# Fitting a nanobody to a MerR-type helix-turn-helix protein

An arginine projects from a helix of the target, a bacterial HTH MerR-type domain-containing protein, offering a positive charge at the end of a long, flexible arm. The binder facing it was a nanobody of 126 residues. All structures here, and all gains, losses and ties, were computed rather than measured.

Target sequence: MKSFFTPKEVARIIDISYRQIQYWDKTNFIKPSYRRKSKYRLYTFTDLFQLKISKVLRKHGFSIQKLRTTIENLRKLLPQVNHPLIELTFLIDEHKILVFNGDVVMDEKAGESYIKFRVKNLRTEVDSIYPSVETSSFISENRVSFG

Starting nanobody: QVQLVESGGGLVQAGDSLRLSCAASGRTSLLYVMAWFRQAPGKEREFVAAINLDYGSTYYADSVRGRFTISKDNAKNTVNLRMNSLKSEDTAIYYCAATDLDLEDIDEIKRNMVYWGQGTQVTVSS

Co-folded model of the target and the binder:
């Protein structure tokens, strides 16, 4: 699975400009986890997730100050979770971040107060843009039909 | 590439109102902020007003607060500047500007405009 992303790939997946990506790095909001040859930014999937959340929260009316605080809190929370990131669902409002293992079903009114992020959905978006070329021969040779 | 085209400038008398429009074309889906600046003869270009295109938040220089109103047309990537109670001091070339950075701070907005229009003349006679 694709786990590292250039700024060009981030821009395509998240749908923000290259300048916006650089601005967030230079202002210490969301930085790439790695730099190749001191120059080329590389974002991990976790970095990409923070970028996706940031765009979505802004669209839902978070001020920039509140957004930065929320992402910092998210960043502090992630190392404390005992499950793989891909299995998590986040519910976020202006006051708190709730983390669940697996999907969450909410009634309509409760859902309007929280913004829901299922991490699998971002993985699906990435794979649709950059499909993995996996061992297709393994699948085709060993499994002729999945009826 | 983004292209900005201003319209609506002209000659008016003090106390009159005028409406400027700025239409953005090209790769406008990445734009977050559109703004108006102005430059009077012999002066530096100064910030007038800005609007965040997603949230509608508006920002004004102190010299125009309460007299000018910036607004957006979501369907056309067009922003308008309605200028009421015009004074001779408002005489300037008015420039539309835009950025692909998502900003809420006036100082950041002033420093981060990337695209500029050609300008439209507003003249306020006494």
């Amino acid at each position: 699975m694709k786990s590292f992303f250039t700024p060009k790939e981030v821009a395509r997946i998240i749908d923000i400009s290259y300048r916006q990506i650089q601005y967030w790095d230079k202002t210490n909001f969301i930085k790439p986890s790695y730099r190749r040859k001191s120059k080329y930014r590389l974002y991990t999937f976790t970095d990409l997730f923070q970028l996706k959340i940031s765009k979505v929260l802004r669209k839902h009316g978070f001020s920039i100050q509140k957004l930065r605080t929320t992402i910092e809190n998210l960043r502090k929370l992630l190392p404390q979770v005992n499950h793989p990131l891909i299995e998590l669902t986040f519910l976020i409002d202006e006051h708190k971040i709730l983390v669940f293992n697996g999907d969450v079903v909410m009634d309509e009114k409760a859902g309007e107060s929280y913004i829901k992020f299922r991490v699998k959905n971002l993985r699906t978006e990435v794979d649709s843009i950059y499909p993995s070329v996996e061992t297709s021969s393994f699948i085709s040779e060993n499994r002729v039909s999945f009826g | 590439q983004v292209q900005l085209v201003e319209s609506g400038g002209g000659l008016v008398q003090a106390g009159d109102s005028l409406r400027l429009s700025c239409a953005a074309s090209g790769r406008t889906s990445l734009l977050y902020v559109m703004a108006w600046f102005r430059q009077a003869p012999g002066k530096e270009r100064e910030f007038v007003a800005a609007i965040n295109l997603d949230y509608g938040s508006t920002y004004y220089a102190d010299s125009v607060r309460g007299r000018f109103t910036i607004s957006k047309d979501n369907a056309k990537n067009t922003v308008n500047l309605r200028m009421n109670s015009l004074k001779s001091e408002d005489t300037a070339i008015y420039y539309c500007a835009a950025t692909d950075l998502d900003l809420e701070d006036i100082d950041e907005i002033k420093r981060n405009m990337v695209y500029w229009g050609q300008g439209t003349q507003v003249t306020v006679s006494s």

Numbering is sequential along each chain, not by an antibody scheme. The arginine, target R58, began in salt bridges with D102 and E104 of the binder's CDR3 loop. In the same loop, D100 paired with target R19, while L101 and L103 rested against target Y23. Each variant was built from the running best and compared with it.

## L30S, E104L and V114Q

Against the target, the L30S/E104L/V114Q form was predicted to perform far worse than the starting design. Binder L30, in CDR1, had lain against target I16 and S17, E104 had paired with target R58, and V114, in CDR3, had grazed target R19. The variant could not be placed reliably, and no single swap could be blamed.

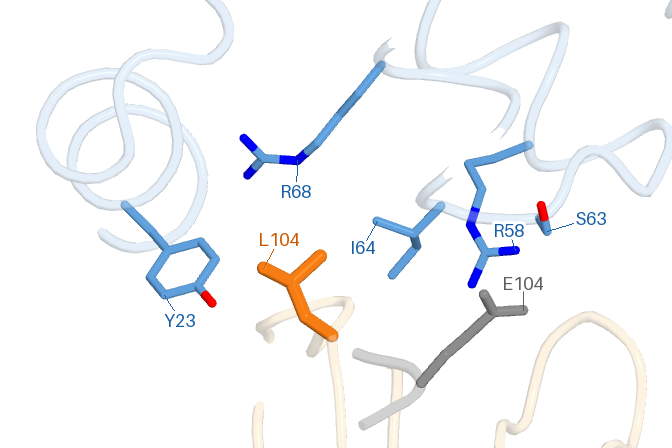
E104L is overlaid on the earlier pose near target R58 and I64, with the old side chain gray, the new one orange and target residues blue. Each close-up shows one of several predicted models, with close polar atoms joined by dashes; only those that persist from model to model count as bonds in the text.

## L30S, S57R and E104L

Predicted binding under L30S, S57R and E104L was severely impaired, again without a trustworthy complex. Binder S57, in CDR2, had made no lasting target contact. Suspicion fell on the swaps shared with the previous variant: serine offered less nonpolar surface at position 30, and leucine removed the charge at 104.

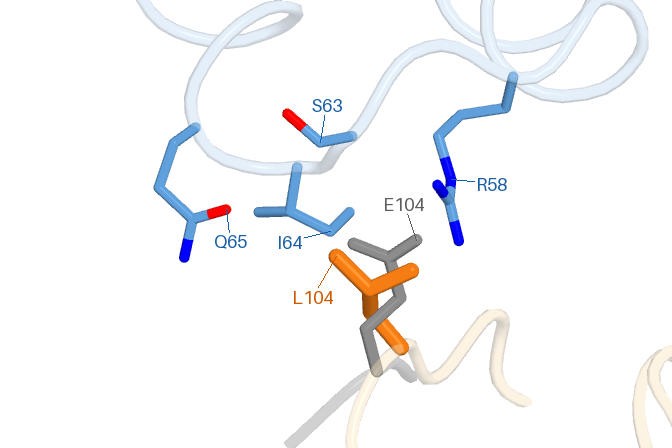
E104L is shown with target R58, S63, I64 and Q65.

## D100Y

With D100Y, the binder was expected to bind far worse. The aspartate had hydrogen-bonded to target S17 and formed a salt bridge with R19. Tyrosine is neutral and much larger, so either lost charge or crowding might explain why no dependable pose emerged.

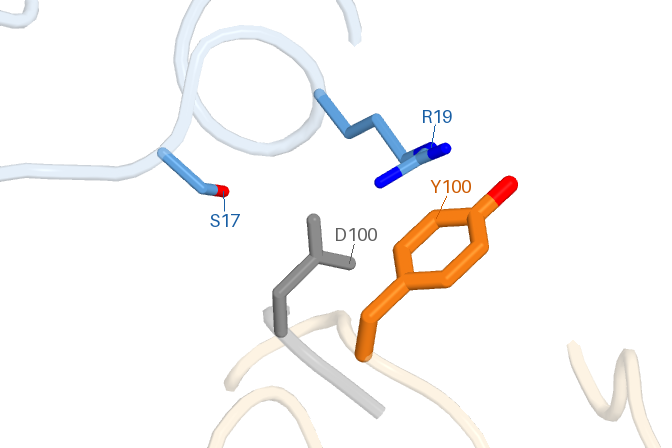
D100Y is shown beside target S17 and R19.

## E104F, N112G and V114Q

Taken together, E104F, N112G and V114Q appeared to disfavor predicted binding strongly, leaving the pose unresolved. Binder N112 and V114, both in CDR3, had only brushed target R19. The substantial contacts belonged to E104, whose salt bridge phenylalanine could not reproduce, although the variant did not isolate that swap.

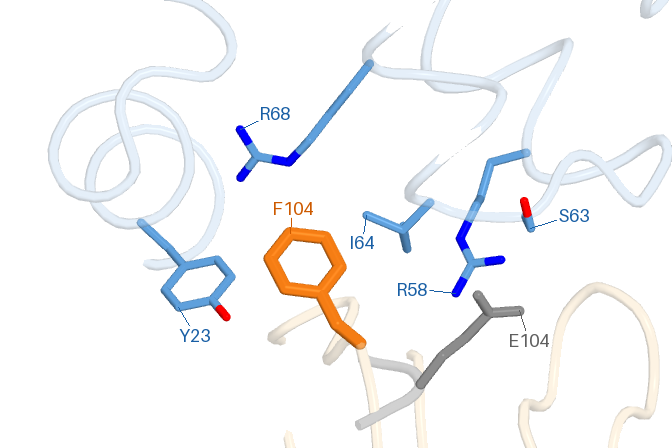
E104F is shown near target Y23, R58 and I64.

## D100S

The D100S form was predicted to perform worse than the running best. Binder S100 still hydrogen-bonded to target S17, now through its backbone as well, but lost contact with R19. Because serine is small, crowding was an unlikely cause, which suggested that the charge pair mattered.

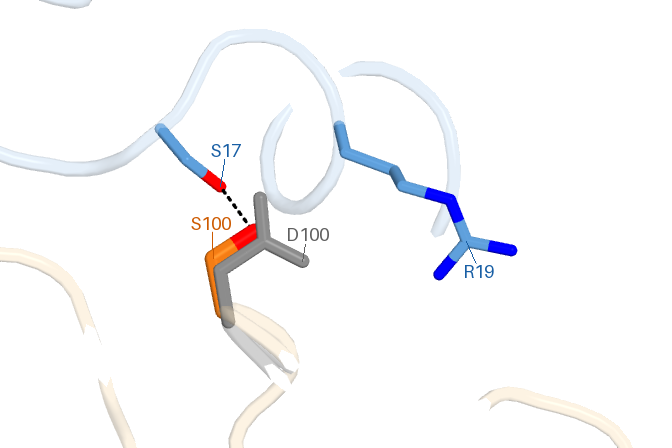
D100S is shown with target S17 and R19.

## D100W

Modelled binding under D100W was greatly impaired. Like tyrosine, tryptophan replaced the binder's contacts to target S17 and R19 with a neutral ring and gave no credible complex. The series suggested that losing the charge was costly and that adding bulk compounded the cost.

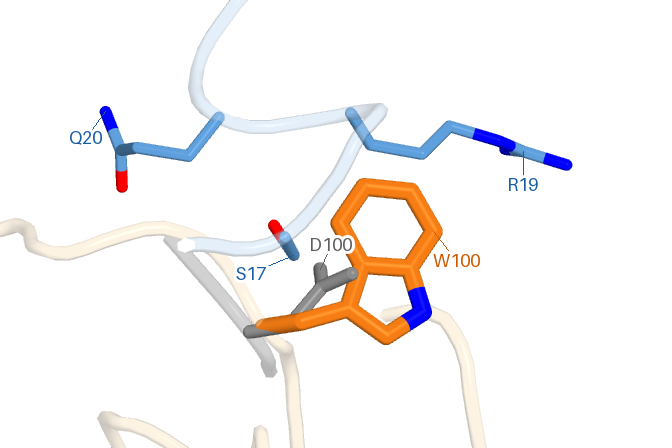
D100W is shown near target S17, R19 and Q20.

## E104L

With E104L alone, the binder was expected to bind far worse, and its position on the target became uncertain. The glutamate had paired with target R58 and hydrogen-bonded to the backbone of I64. Leucine can do neither, so the starting design probably depended on those polar contacts. This swap was enough to account for the poor predictions for both earlier variants containing it.

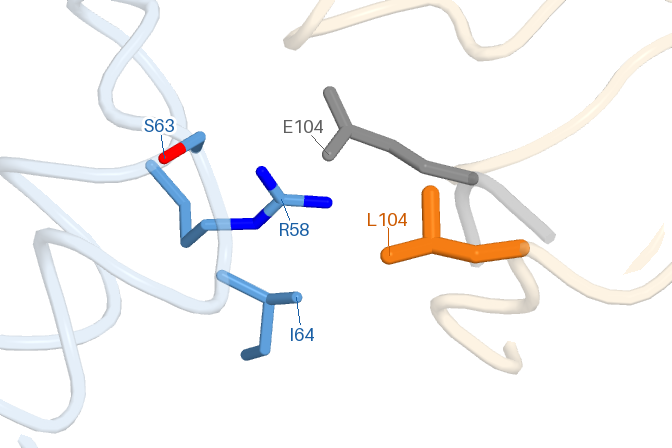
E104L is shown beside target R58, S63 and I64.

## L30R, E104D and R111K

In combination, L30R, E104D and R111K appeared to favor predicted binding, and the variant became the running best. Binder R30 kept the leucine's contacts with target I16 and S17, adding a salt bridge to D15 and a hydrogen bond to the I16 backbone. The shorter D104 retained the bonds to target R58 and the I64 backbone. Binder position 111, in CDR3, had no steady target contact before or after. The new charge pair was a plausible source of the gain, but all three swaps went forward without individual credit.

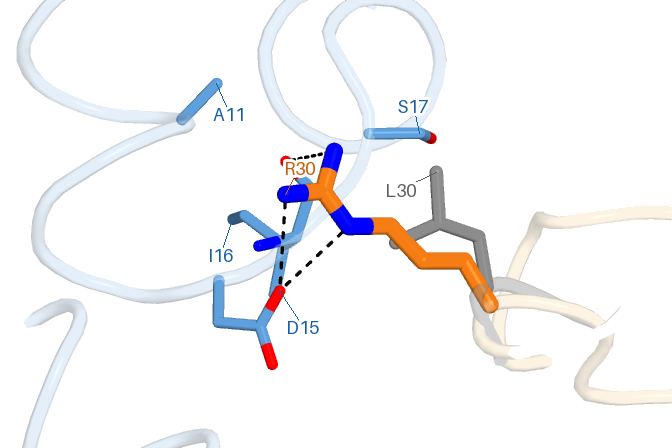
L30R is shown with target A11, D15, I16 and S17.

## V114K

The V114K form was computed to perform worse than the running best. Binder V114 had rested against target R19, and lysine kept that contact while bringing like charges together. Repulsion was the likely penalty. The salt bridge from binder D104 to target R58 also disappeared.

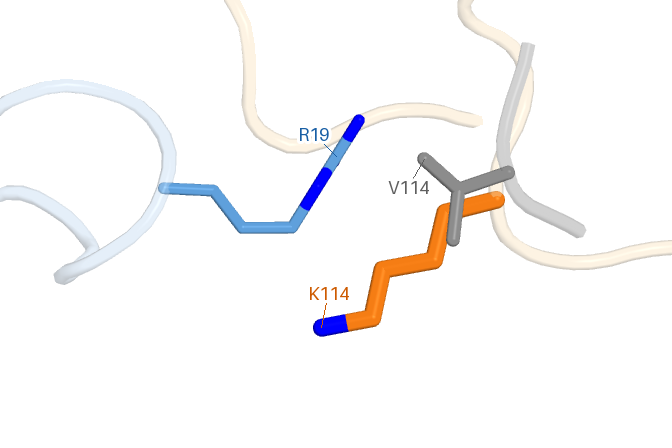
V114K is shown next to target R19.

## Y55D

Predicted binding under Y55D was improved, making this the new running best. In the previous model, this CDR2 tyrosine had touched target G61 and hydrogen-bonded to its backbone. Aspartate stayed against G61 and formed a salt bridge with R58, probably suiting this positive patch better.

The interface also rearranged. Binder S29 and N52 gained hydrogen bonds to target D15 and R58, respectively, and binder Y32 settled against target Q20. Binder D104 lost its salt bridge and its hydrogen bond to the target backbone, while E108 lost its bond to target Y23. The task of pairing with R58 seemed to have shifted partly to CDR2.

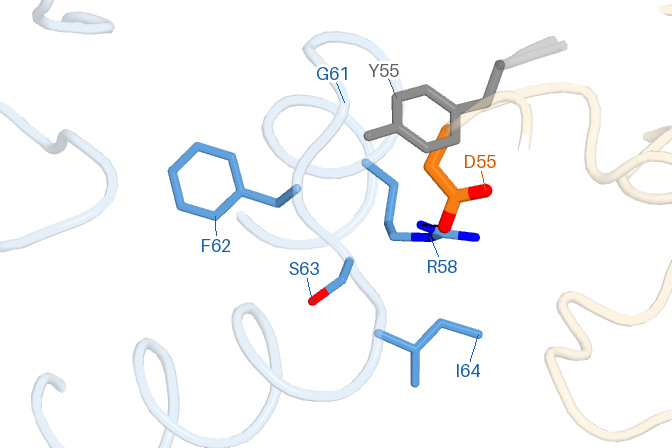
Y55D is shown near target R58, G61 and F62.

## D102N

With D102N, the binder was expected to bind about equally well, so the running best stood. The residue kept its backbone hydrogen bond to target Q20, exchanged the R58 salt bridge for a hydrogen bond and lost contact with I64. Elsewhere, binder R27 paired with target D15, and Y32 left target Q20. Charge at 102 seemed dispensable here, perhaps because binder D55 also engaged R58.

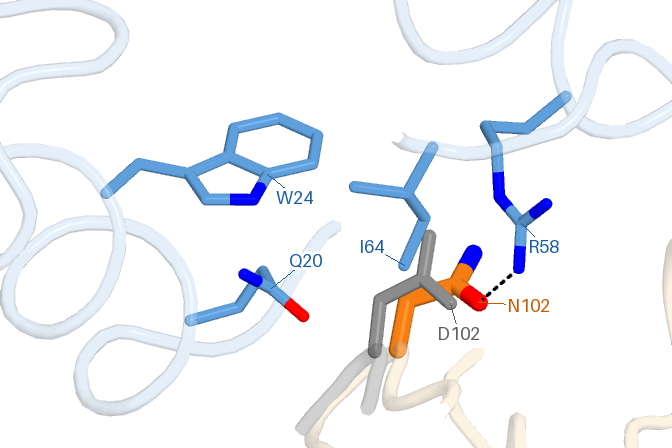
D102N is shown with target Q20, W24, R58 and I64.

## Y32L, L101I and D104Y

Taken together, Y32L, L101I and D104Y appeared to disfavor predicted binding. Binder L32, in CDR1, barely reached target Q20, and I101 lost Q20 while keeping R19 and Y23. Binder Y104 stayed against target I64 and gained a hydrogen bond to R68, but the bonds from binder S29 and N52 were lost. Unlike earlier variants with a neutral residue at 104, this one held a pose, possibly because that position no longer supplied a salt bridge.

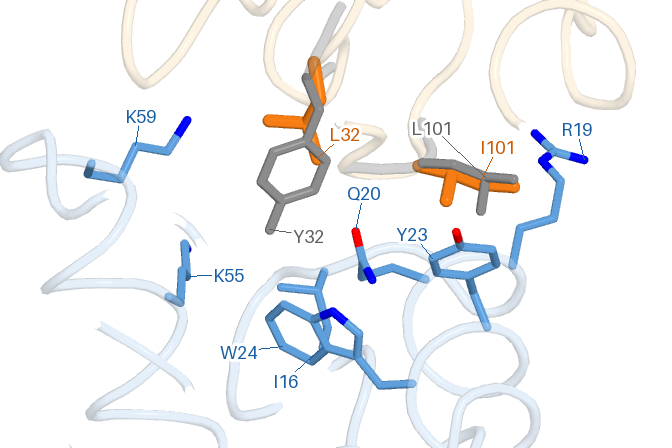
L101I and Y32L are shown near target R19, Q20, Y23 and K59.

## D54W, L103V and V114E

The D54W/L103V/V114E form was predicted to perform worse than the running best. In CDR2, tryptophan kept the aspartate's contact with target R58 and K59 but gave up the K59 salt bridge. The smaller binder V103 still touched target Y23, and E114 gained a salt bridge to target R19. That gain apparently did not offset the other changes, whose costs could not be separated.

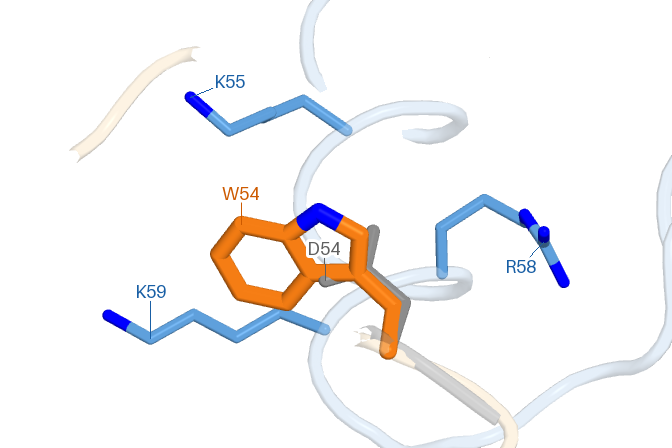
D54W is shown with target K55, R58 and K59.

## Y32L

Computed binding under Y32L alone was impaired. The binder's tyrosine had lain against target Q20, which the shorter leucine only skimmed. Binder S29 again lost its hydrogen bond to target D15, although E108 regained its bond to target Y23. The ring probably helped seat CDR1, and its removal may have contributed to the earlier three-swap result.

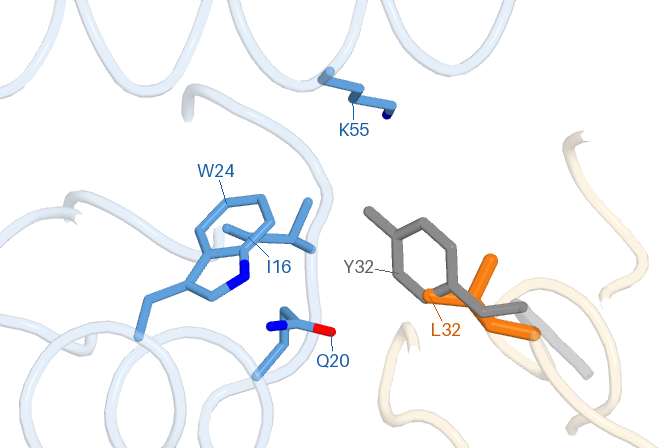
Y32L is shown near target I16, Q20 and W24.

## D100Y, L101M and D102N

With D100Y, L101M and D102N, the binder was expected to bind far worse, and no reliable pose was found. The original CDR3 residues had spanned target S17, R19, Q20, Y23, R58 and I64. D100Y was the leading suspect, having been similarly disruptive alone in the starting design, whereas D102N alone had been neutral. L101M was never isolated.

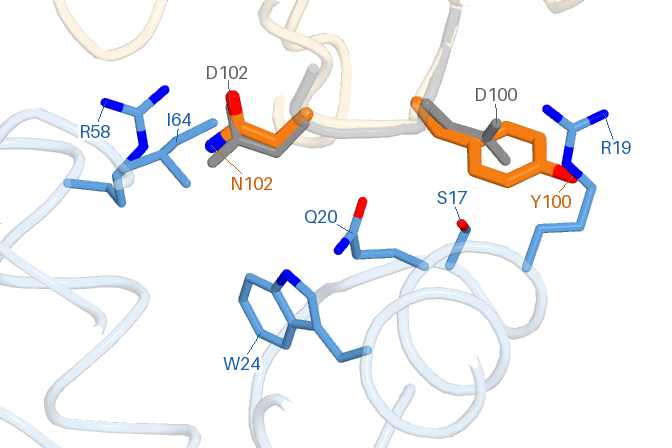
D102N and D100Y are overlaid on the earlier pose near target S17, R19, Q20 and R58.

## The resulting design

The best design carried L30R, Y55D, E104D and R111K. It was predicted to bind far better than the start, with a confidently modelled interface.

Final nanobody: QVQLVESGGGLVQAGDSLRLSCAASGRTSRLYVMAWFRQAPGKEREFVAAINLDDGSTYYADSVRGRFTISKDNAKNTVNLRMNSLKSEDTAIYYCAATDLDLDDIDEIKKNMVYWGQGTQVTVSS

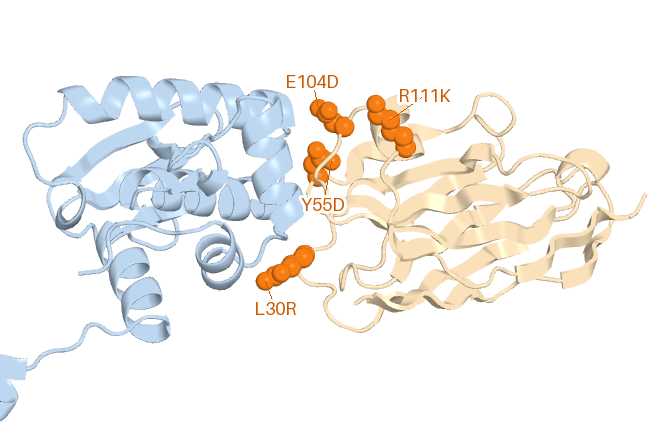
The final complex is shown with the target pale blue, the binder pale orange and the side chains that differ from the start as orange spheres.

## What this target wants from a binder

The predictions favored acidic side chains facing the target's basic residues. Binder D100 met target R19 and S17, D55 met R58, and D54 met K59. Position 102 accepted either aspartate or asparagine beside R58. Position 104 seemed to need its acid in the starting design, but finally just rested against target I64.

Across from the target's acidic D15, the favored design offered the opposite charge through R30, supported by a hydrogen bond from S29. Between the charged patches, it placed tyrosine at 32 against target Q20 and leucines at 101 and 103 against target Y23.

The predictions argued against neutral residues at binder position 100, especially bulky ones, against lysine at 114 beside target R19, and against trading the ring at 32 for leucine. They also discouraged a hydrophobic residue at 104 while that position was still pairing with target R58.